The target was an Enterococcus cystatin domain-containing protein: MTEIDGGITIPESPTITDEHKKLVEEARKTLDDSSEAIPFALLGTQVVAGTNYWILCKVNMFGPTQSEKLVTYKINKNLQDEVTLLEATTFEF

The starting binder was an antibody Fv: VH: QVQLVQSGAEVKKPGASVKVSCKASGYTPYNNDANWMRQAPGQGLEWMGWIDSDDLKATYADKFQGRVTFTLDTSISTAYMELSRLRSDDTAVYYCARFKPYSDWALHYWGQGTLVTVSS VL: DVVMTQSPLSLPVTLGQPASISCRSSQSLLNSKGINFLHWYLQKPGQSPQLLIYLASKRASGVPDRFSGSGSGTDFTLKISRVEAEDVGVYYCMQAFQFPLTFGQGTKLEIK

Here is the predicted structure of the unmutated complex.
């Protein structure tokens, strides 16, 4: 019941909910891009002034090259329910 | 805001090489690609190629294949373009530019340009 | 390679009047998702190019709304509703549908 501030929590299951899908959709609005992102794993959360989320997505890139990438989006949802994309990190094999 | 700062102007003789740097600073939450263009005096823009920071593979326009090399030093957020066997018609302003990651393939960020003069 | 053809190459305009620049590609820039990979840049005198319009019709950050882009496939237009002194420079279209990326020849806009 009591949450610990400052630490990153690894969820027991990485299952993506509809709330996580909405977070990714909102966070990506500022990109205004030609790619598609399909979230498929919640990697972690962190209680801050609001909540940070690390969500792993399969991203389909469209353009002069066409590729599929694994991208982790770090997303903040603040106490006013405003969503900000903080980082996008591509996984490289 | 991303800022791209290029190295200073160069004067070279035919047959020499030039290496232009392009350092990114400011807020950069994503990996750093680099596109290179040039513009001869009074002429239009010409894309020379790009290097993808995700896999470090360079794509070169055919005209420059075999004479140009793109590299990245990610530890200092700096891209390099080296053009060899310079000719007088390589005299131009050379620009670096970047895409926004995972977006529209438009060049959103441009360096200030580097004048390279090739004369005997 | 995709050839980009701009017209006119020289565009003298009276302050406050509209201006229109055409860009035609040698092949369609419209992908299967309905996206046109055509961008417009302005190079003001003595400056680096700057992005104006991306994906045919979207204004880049900080670009005044007197600039608009339209078109699809092979024919694209950049319009300035009322030309101001700060709009002087060379306008380039660029395709990003396939590598190599290619620019139009440029349209030099001048106040007459």
């Amino acid at each position: 019941m009591t949450e610990i501030d400052g630490g990153i929590t690894i969820p027991e299951s990485p299952t993506i909910t509809d709330e996580h899908k909405k977070l990714v959709e909102e966070a990506r609005k500022t990109l205004d891009d030609s790619s598609e992102a399909i979230p498929f794993a919640l990697l972690g959360t962190q209680v801050v002034a609001g909540t940070n989320y690390w969500i792993l997505c399969k991203v389909n890139m469209f353009g002069p090259t066409q590729s599929e990438k694994l991208v982790t989006y770090k997303i903040n949802k603040n106490l006013q329910d405003e969503v900000t994309l903080l980082e996008a990190t591509t996984f490289e094999f | 805001q991303v800022q791209l700062v290029q190295s200073g102007a160069e004067v070279k003789k035919p047959g020499a090489s030039v290496k232009v740097s392009c350092k990114a600073s400011g807020y950069t939450p994503y990996n750093n690609d680099a596109n290179w263009m040039r513009q001869a005096p009074g002429q239009g823009l010409e894309w020379m190629g790009w290097i993808d920071s995700d896999d470090l593979k360079a794509t070169y326009a055919d005209k420059f294949q075999g004479r140009v090399t793109f590299t990245l030093d990610t530890s200092i957020s700096t891209a390099y373009m080296e053009l060899s066997r310079l000719r007088s018609d390589d005299t131009a302003v050379y620009y670096c530019a970047r895409f926004k990651p995972y977006s529209d393939w438009a060049l959103h960020y441009w360096g200030q340009g580097t004048l390279v003069t090739v004369s005997s | 390679d995709v050839v980009m053809t701009q017209s006119p190459l020289s565009l003298p305009v009276t302050l406050g009047q509209p201006a229109s620049i055409s860009c035609r590609s040698s092949q369609s820039l419209l992908n299967s998702k309905g996206i046109n990979f055509l961008h417009w840049y302005l190079q003001k005198p003595g400056q680096s190019p700057q992005l104006l319009i991306y994906l045919a019709s979207k204004r880049a950050s900080g670009v005044p709304d007197r600039f608009s882009g339209s078109g699809s496939g092979t024919d694209f237009t950049l319009k300035i509703s009322r030309v101001e002194a700060e709009d002087v420079g060379v306008y380039y279209c660029m395709q990003a549908f396939q590598f190599p990326l290619t620019f139009g020849q440029g349209t030099k806009l001048e106040i007459k």

The site comprised Leu31 and the acidic stretch from Asp32 to Glu36, the Met61–Thr65 loop, a strand surface bearing Val59, Lys69, Val71, Tyr73 and Ala88, and the tail ending at Phe93. All structures and binding outcomes here were computed, not measured.

H: and L: mark the binder's heavy and light chains, and unprefixed residues are the target's. Numbering is sequential along each chain. Each round mutated the working design, the best so far.

## Round 1

H:Y27M and H:Y30L replaced two CDR-H1 tyrosines whose contacts were unknown, since the starting design had no reliable pose. Our calculations indicated that the pair was roughly neutral toward complex formation. The pose remained unresolved, and neither mutation was kept.

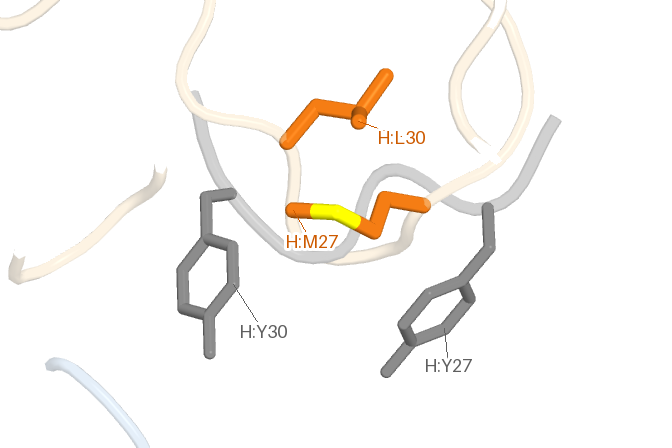
H:Y30L and H:Y27M, with old side chains gray and new ones orange; target residues, blue in other close-ups, are too distant to appear. Here and below, any dashes link polar atoms that lie close in one sampled model; some don't hold up in repeat predictions, and the text doesn't count them.

## Round 2

H:P101V and H:Y102L in CDR-H3 joined L:F37L in CDR-L1, again with no known prior contacts. They seemed to enhance predicted affinity, and all three entered the working design. H:Val101 lay against Leu31 and Asp33, H:Leu102 against Met61 and Lys69, and L:Leu37 against Phe62 and Gly63. Aliphatic side chains may have fitted these surfaces better than rings, though no mutation was isolated.

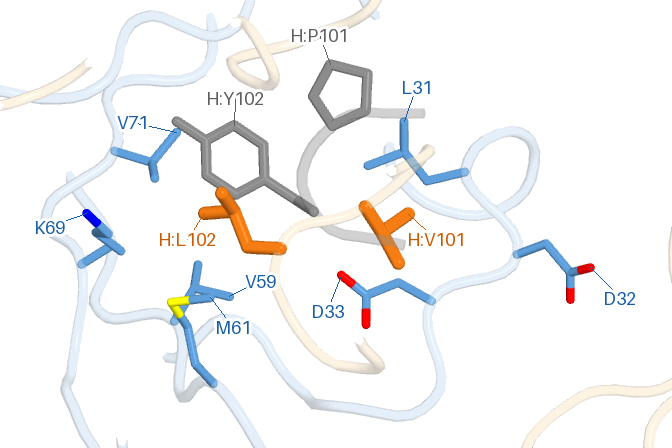
H:Y102L and H:P101V near Leu31, Asp33, Met61 and Lys69.

## Round 3

H:Y27W and H:P29L accompanied the reversion L:L37F. H:Tyr27 had touched Glu87 and hydrogen-bonded to the Ala88 backbone, H:Pro29 had met Leu31 and Ala88, and L:Leu37 had met Phe62 and Gly63. The predicted binding verdict was unfavorable. The variant could not be placed reliably, so contacts offered no explanation.

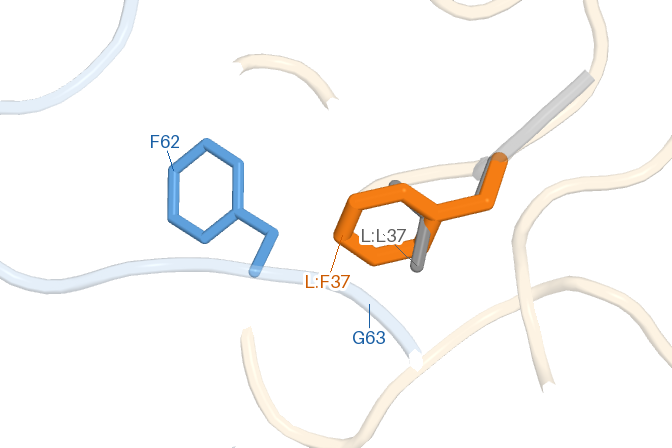
L:L37F overlaid on the earlier pose, beside Phe62 and Gly63.

## Round 4

H:Y30F came with H:V101L. H:Tyr30 had rested on Leu31, Val71, Tyr73 and Ala88 and hydrogen-bonded to Asp33, while H:Val101 had touched Leu31 and Asp33. Our calculations indicated that the pair disfavored complex formation. H:Phe30 kept only Ala88, and H:Leu101 only Leu31. The tyrosine hydroxyl may have anchored its ring over the hydrophobic patch.

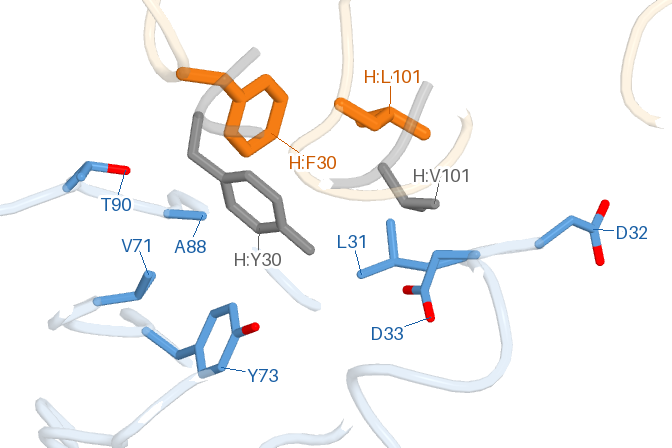
H:Y30F and H:V101L near Leu31, Asp33, Tyr73 and Ala88.

## Round 5

H:P29L and L:L37F returned with H:N31S. H:Pro29 had contacted Leu31 and Ala88, L:Leu37 had contacted Phe62 and Gly63, and H:Asn31 had no consistent partner. The set appeared to diminish modelled affinity. No dependable pose emerged, as in round 3, casting suspicion on the two shared mutations without separating them.

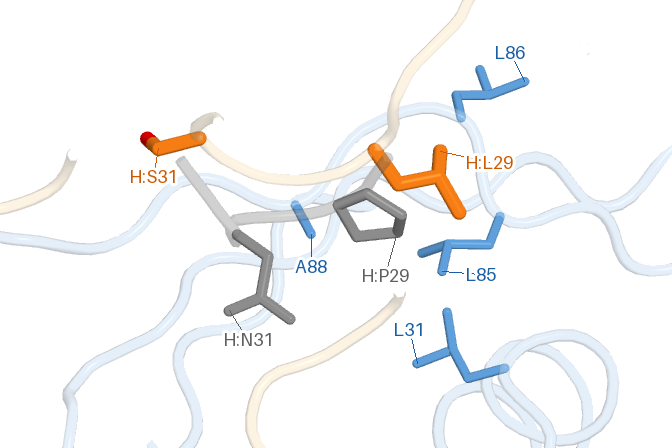
H:P29L and H:N31S near Leu31 and Ala88.

## Round 6

H:D54Q in CDR-H2 was paired with the framework mutation L:Y54R. H:Asp54 had formed a salt bridge with Lys69 and touched Thr90, while L:Tyr54 had only grazed Asp32. The computed verdict was strongly favorable, and both joined the working design.

H:Gln54 hydrogen-bonded to the backbones of Glu68 and Leu70, lay against Lys69 and Phe93, and made a main-chain bond with Phe93. L:Arg54 formed a salt bridge with Asp32. Elsewhere, H:Asp33 paired with Lys69 and H:Asn32 bonded to Glu92, although some Phe62 contacts were lost. Charge pairing and glutamine's longer, neutral reach probably both helped, in unknown shares.

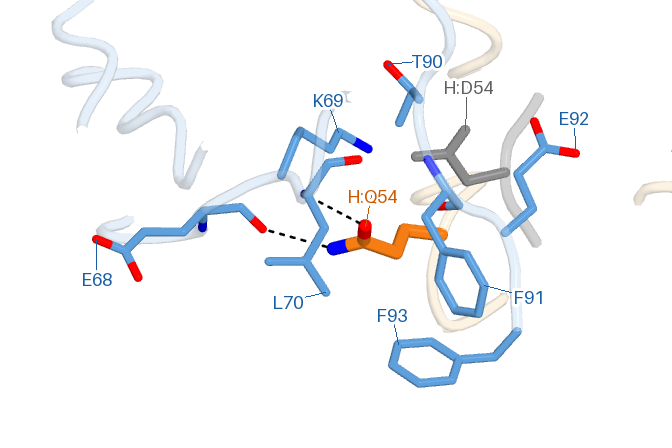
H:D54Q among Glu68, Lys69, Leu70 and Phe93.

## Round 7

H:D52E, H:L102D and L:F97L were combined. H:Asp52 had paired with Lys69, H:Leu102 had covered Val59, Met61 and Lys69, and L:Phe97 had brushed Gly63 and Pro64. Calculations indicated that the set strongly disfavored complex formation. H:Glu52 traded the salt bridge for a bond to Ser67, H:Asp102 touched only Leu31, and L:Leu97 stayed marginal. A carboxylate was probably ill suited to leucine's largely nonpolar niche.

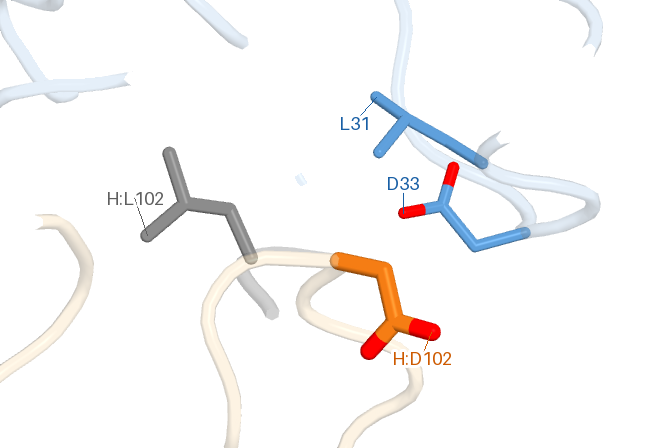
H:L102D near Leu31 and Asp33, with the old binder overlaid on the new pose.

## Round 8

H:V101H and H:W105L altered CDR-H3. H:Val101 had touched Asp33, while H:Trp105 had spanned Met61, Gly63, Pro64 and Thr65 and bonded to the Met61 backbone. Predicted affinity seemed to fall sharply. H:His101 gained bonds to the Leu31 and Asp32 backbones, but H:Leu105 reached only Pro64. Losing the indole's broad face and hydrogen-bond donor likely outweighed those gains.

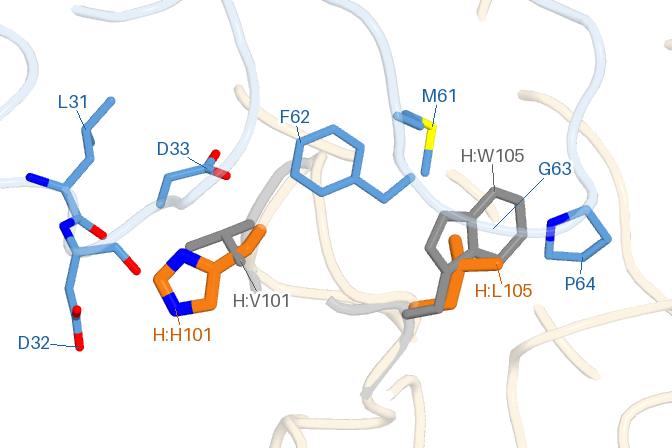
H:W105L and H:V101H near Leu31, Asp32, Met61 and Pro64.

## Round 9

H:Q54F and L:K33H replaced the glutamine bonded to Glu68 and Leu70 and the lysine that paired with Glu36 and touched Phe62. The modelled binding verdict was unfavorable. H:Phe54 lay against Leu70, Phe91 and Phe93 without hydrogen bonds, and L:His33 kept only Phe62. Nonpolar contact apparently could not repay the lost polar interactions.

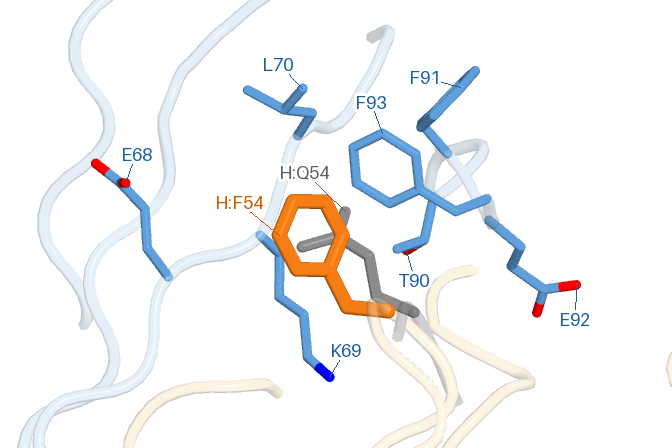
H:Q54F beside Leu70, Phe91 and Phe93.

## Round 10

H:Y30F and H:L102Y changed the tyrosine on the Leu31 patch and the leucine on Val59, Met61 and Lys69. Our calculations indicated that this disfavored binding. H:Phe30 again lost most of its packing, while H:Tyr102 met Val59 and Val71. Neither retained its hydrogen bond to Asp33, suggesting a loosened hold on the acidic loop.

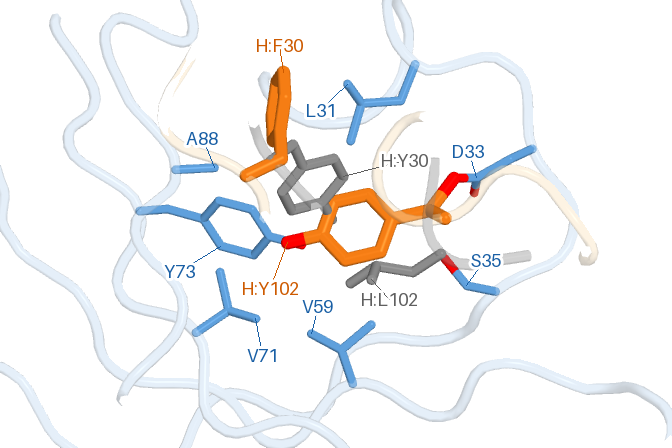
H:L102Y and H:Y30F near Asp33, Val59, Val71 and Ala88.

## Round 11

The reversions H:Q54D and L:R54Y came with L:F99L. H:Gln54 had bonded to Glu68, Leu70 and Phe93, L:Arg54 had paired with Asp32, and L:Phe99 had covered Pro64 and Thr65. The trio seemed to diminish predicted affinity. In a shifted pose, H:Asp54 regained Lys69 but sat near Glu92, L:Tyr54 scarcely reached Asp32, and L:Leu99 kept only Pro64. Repulsion from Glu92 and the missing Asp32 bridge may both have contributed.

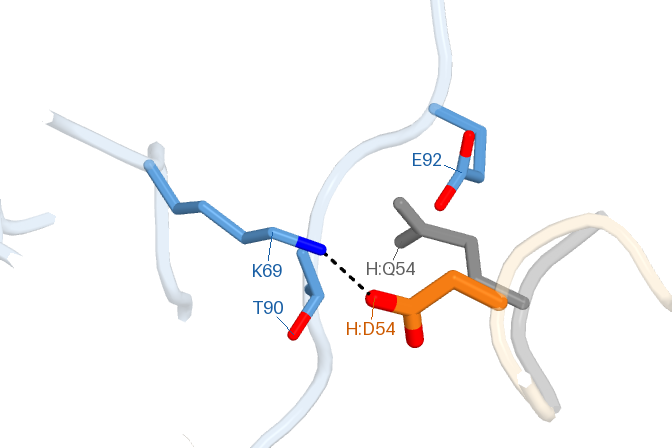
H:Q54D near Lys69, Thr90 and Glu92, with the old binder overlaid on the new pose.

## Round 12

H:D52Q and H:W105V replaced a charged partner of Lys69 and the indole spanning the Met61–Thr65 loop. For this pair, the computed verdict was unfavorable. H:Gln52 bonded to Ser67 instead, and H:Val105 merely skimmed Phe62 and Gly63. A neutral amide cannot form a salt bridge and valine covers little surface, so either could explain the decline.

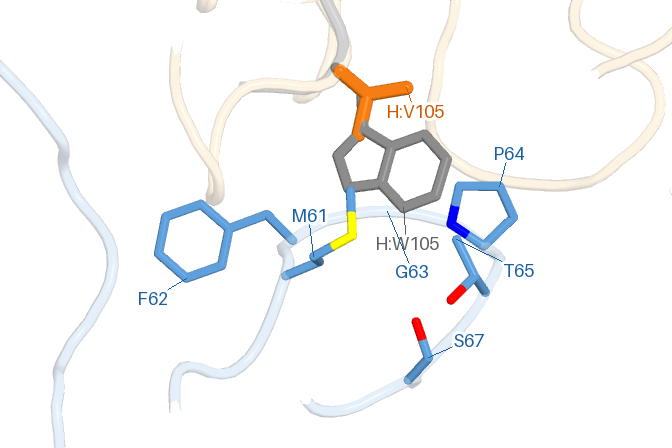
H:W105V beside Met61, Phe62, Gly63 and Pro64.

## Round 13

H:Y30W and L:R54Q changed the tyrosine bonded to Asp33 and Tyr73 and the arginine paired with Asp32. Calculations indicated that they disfavored complex formation. H:Trp30 kept only Ala88 and its main-chain bond to Thr90, while L:Gln54 hardly met Asp32. A larger ring apparently could not reproduce tyrosine's fit, though the lost charge may also have mattered.

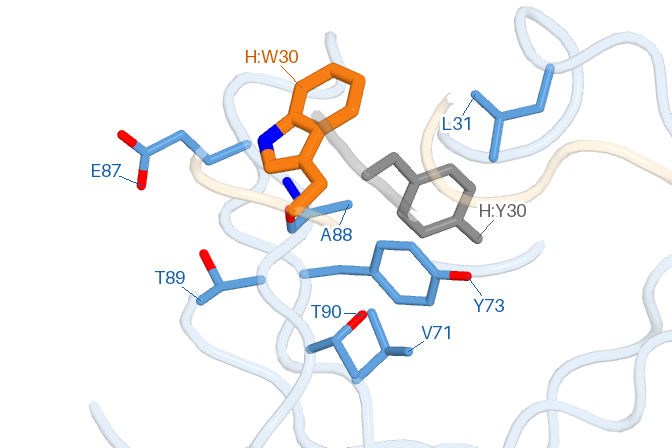
H:Y30W near Leu31, Tyr73, Ala88 and Thr90.

## Round 14

H:D52Y and H:Q54Y put rings in place of the aspartate paired with Lys69 and the glutamine bonded to the flanking backbone. Modelled affinity appeared to decline. The pose moved, with H:Tyr52 bonding to Glu92 and H:Tyr54 to the Ala88 backbone. The rings were perhaps too bulky for the polar network around Lys69.

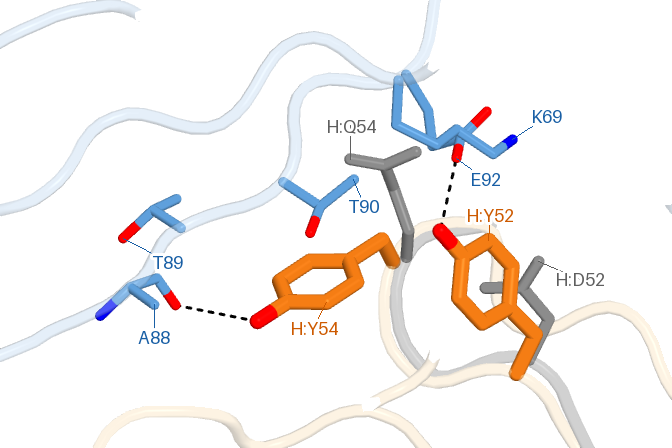
H:Q54Y and H:D52Y near Lys69, Ala88 and Glu92, with the old binder overlaid on the new pose.

## Round 15

H:Q54E, H:S103K and L:F99I were made together. H:Gln54 had bonded to target backbone, H:Ser103 had bonded to Asp33 and Ser34, and L:Phe99 had covered Pro64 and Thr65. The predicted verdict was strongly unfavorable. No trustworthy pose remained to explain it, although glutamate lacks glutamine's side-chain donor and lysine might have crowded serine's niche.

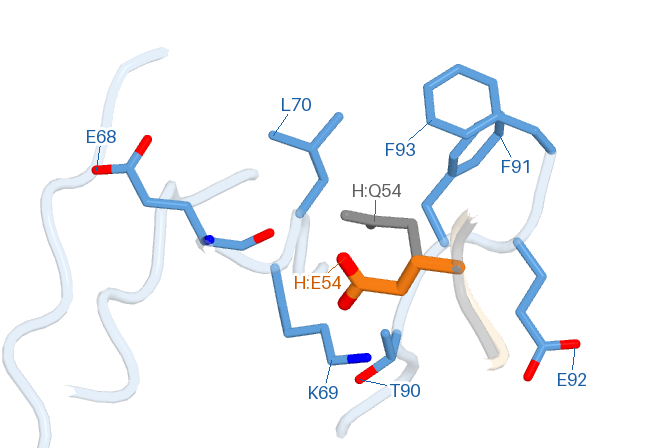
H:Q54E overlaid on the earlier pose, near Glu68, Leu70 and Glu92.

## Round 16

H:Y30L and L:L101I replaced the tyrosine on the Leu31 patch and a leucine touching Pro64. Our calculations indicated that the pair disfavored binding. H:Leu30 retained only Ala88 and the main-chain bond to Thr90, and L:Ile101 had no lasting contact. Like phenylalanine and tryptophan, leucine missed Asp33, again suggesting a role for the hydroxyl.

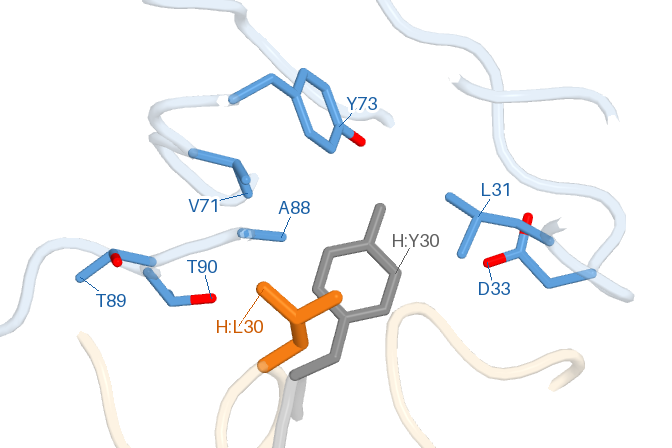
H:Y30L near Leu31, Asp33, Tyr73 and Ala88.

## Round 17

H:W105I and L:A96Y changed the tryptophan across the Met61–Thr65 loop and an alanine grazing Gly63 and Pro64. They seemed to diminish predicted affinity greatly. H:Ile105 touched Met61 and Phe62 without a hydrogen bond, and L:Tyr96 met Gly63. A ring supplied by the light chain apparently could not stand in for the indole.

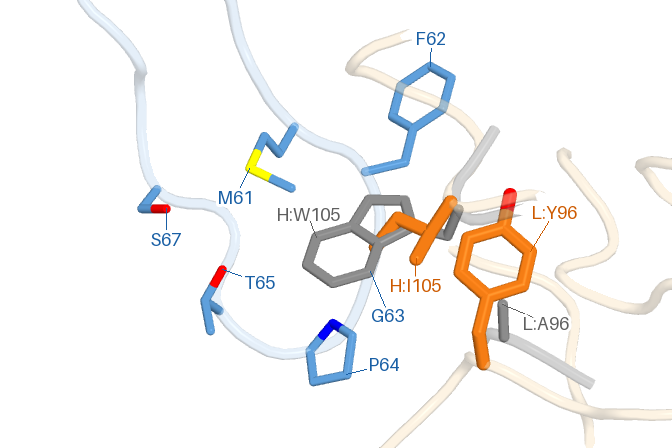
H:W105I and L:A96Y beside Met61, Phe62, Gly63 and Pro64.

## Round 18

H:L102Y and L:L37F restored two original aromatics. H:Leu102 had covered Val59, Met61 and Lys69, while L:Leu37 by now only brushed Phe62 and Gly63. The computed verdict was unfavorable. L:Phe37 settled against that same pair, but H:Tyr102 moved onto Leu31, Val59, Tyr73 and Ala88. It probably competed with H:Tyr30, which lost Leu31, Asp33 and Val71.

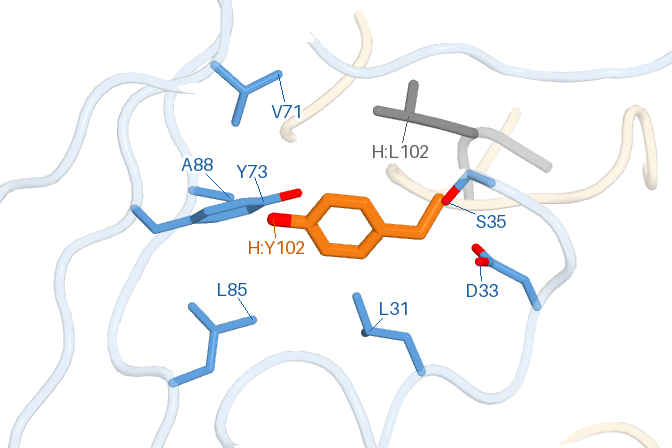
H:L102Y near Leu31, Tyr73 and Ala88.

## What the predictions favored

The best design came from round 6 and carried H:D54Q, H:P101V, H:Y102L, L:F37L and L:Y54R. It was predicted to bind far better than the start, with moderate confidence in the interface.

Its sequence was: VH: QVQLVQSGAEVKKPGASVKVSCKASGYTPYNNDANWMRQAPGQGLEWMGWIDSQDLKATYADKFQGRVTFTLDTSISTAYMELSRLRSDDTAVYYCARFKVLSDWALHYWGQGTLVTVSS VL: DVVMTQSPLSLPVTLGQPASISCRSSQSLLNSKGINLLHWYLQKPGQSPQLLIRLASKRASGVPDRFSGSGSGTDFTLKISRVEAEDVGVYYCMQAFQFPLTFGQGTKLEIK

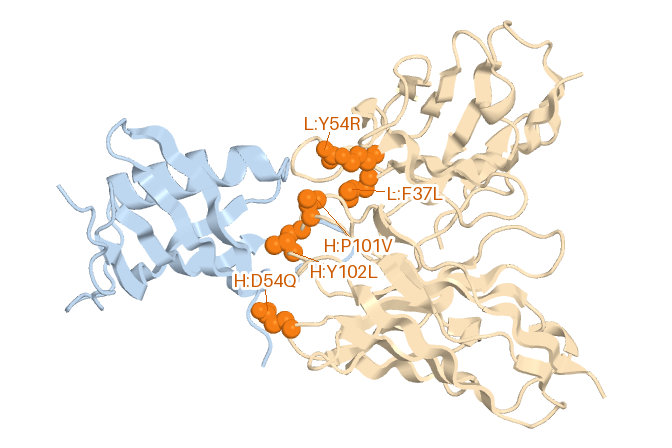
The whole complex, with the target pale blue, the binder pale orange and mutated side chains as orange spheres.

Because mutations came in groups, individual preferences remained inferences. On the nonpolar surfaces, the predictions favored H:Tyr30 linking the Leu31 patch to Asp33, aliphatic H:Leu102 against Val59 and Met61, and broad H:Trp105 across the Met61–Thr65 loop, supported by L:Phe99 and L:Leu101. Compact H:Val101 and H:Ser103 suited the Asp33 loop, and the neutral amide of H:Gln54 suited the backbone around Lys69. The preferred charges were complementary: H:Asp33 and H:Asp52 for Lys69, L:Arg54 for Asp32, and L:Lys33 for Glu36.

The predictions went against variants that replaced H:Tyr30, shrank H:Trp105, put an acid or a ring in place of H:Gln54 or H:Leu102, or gave up those salt bridges.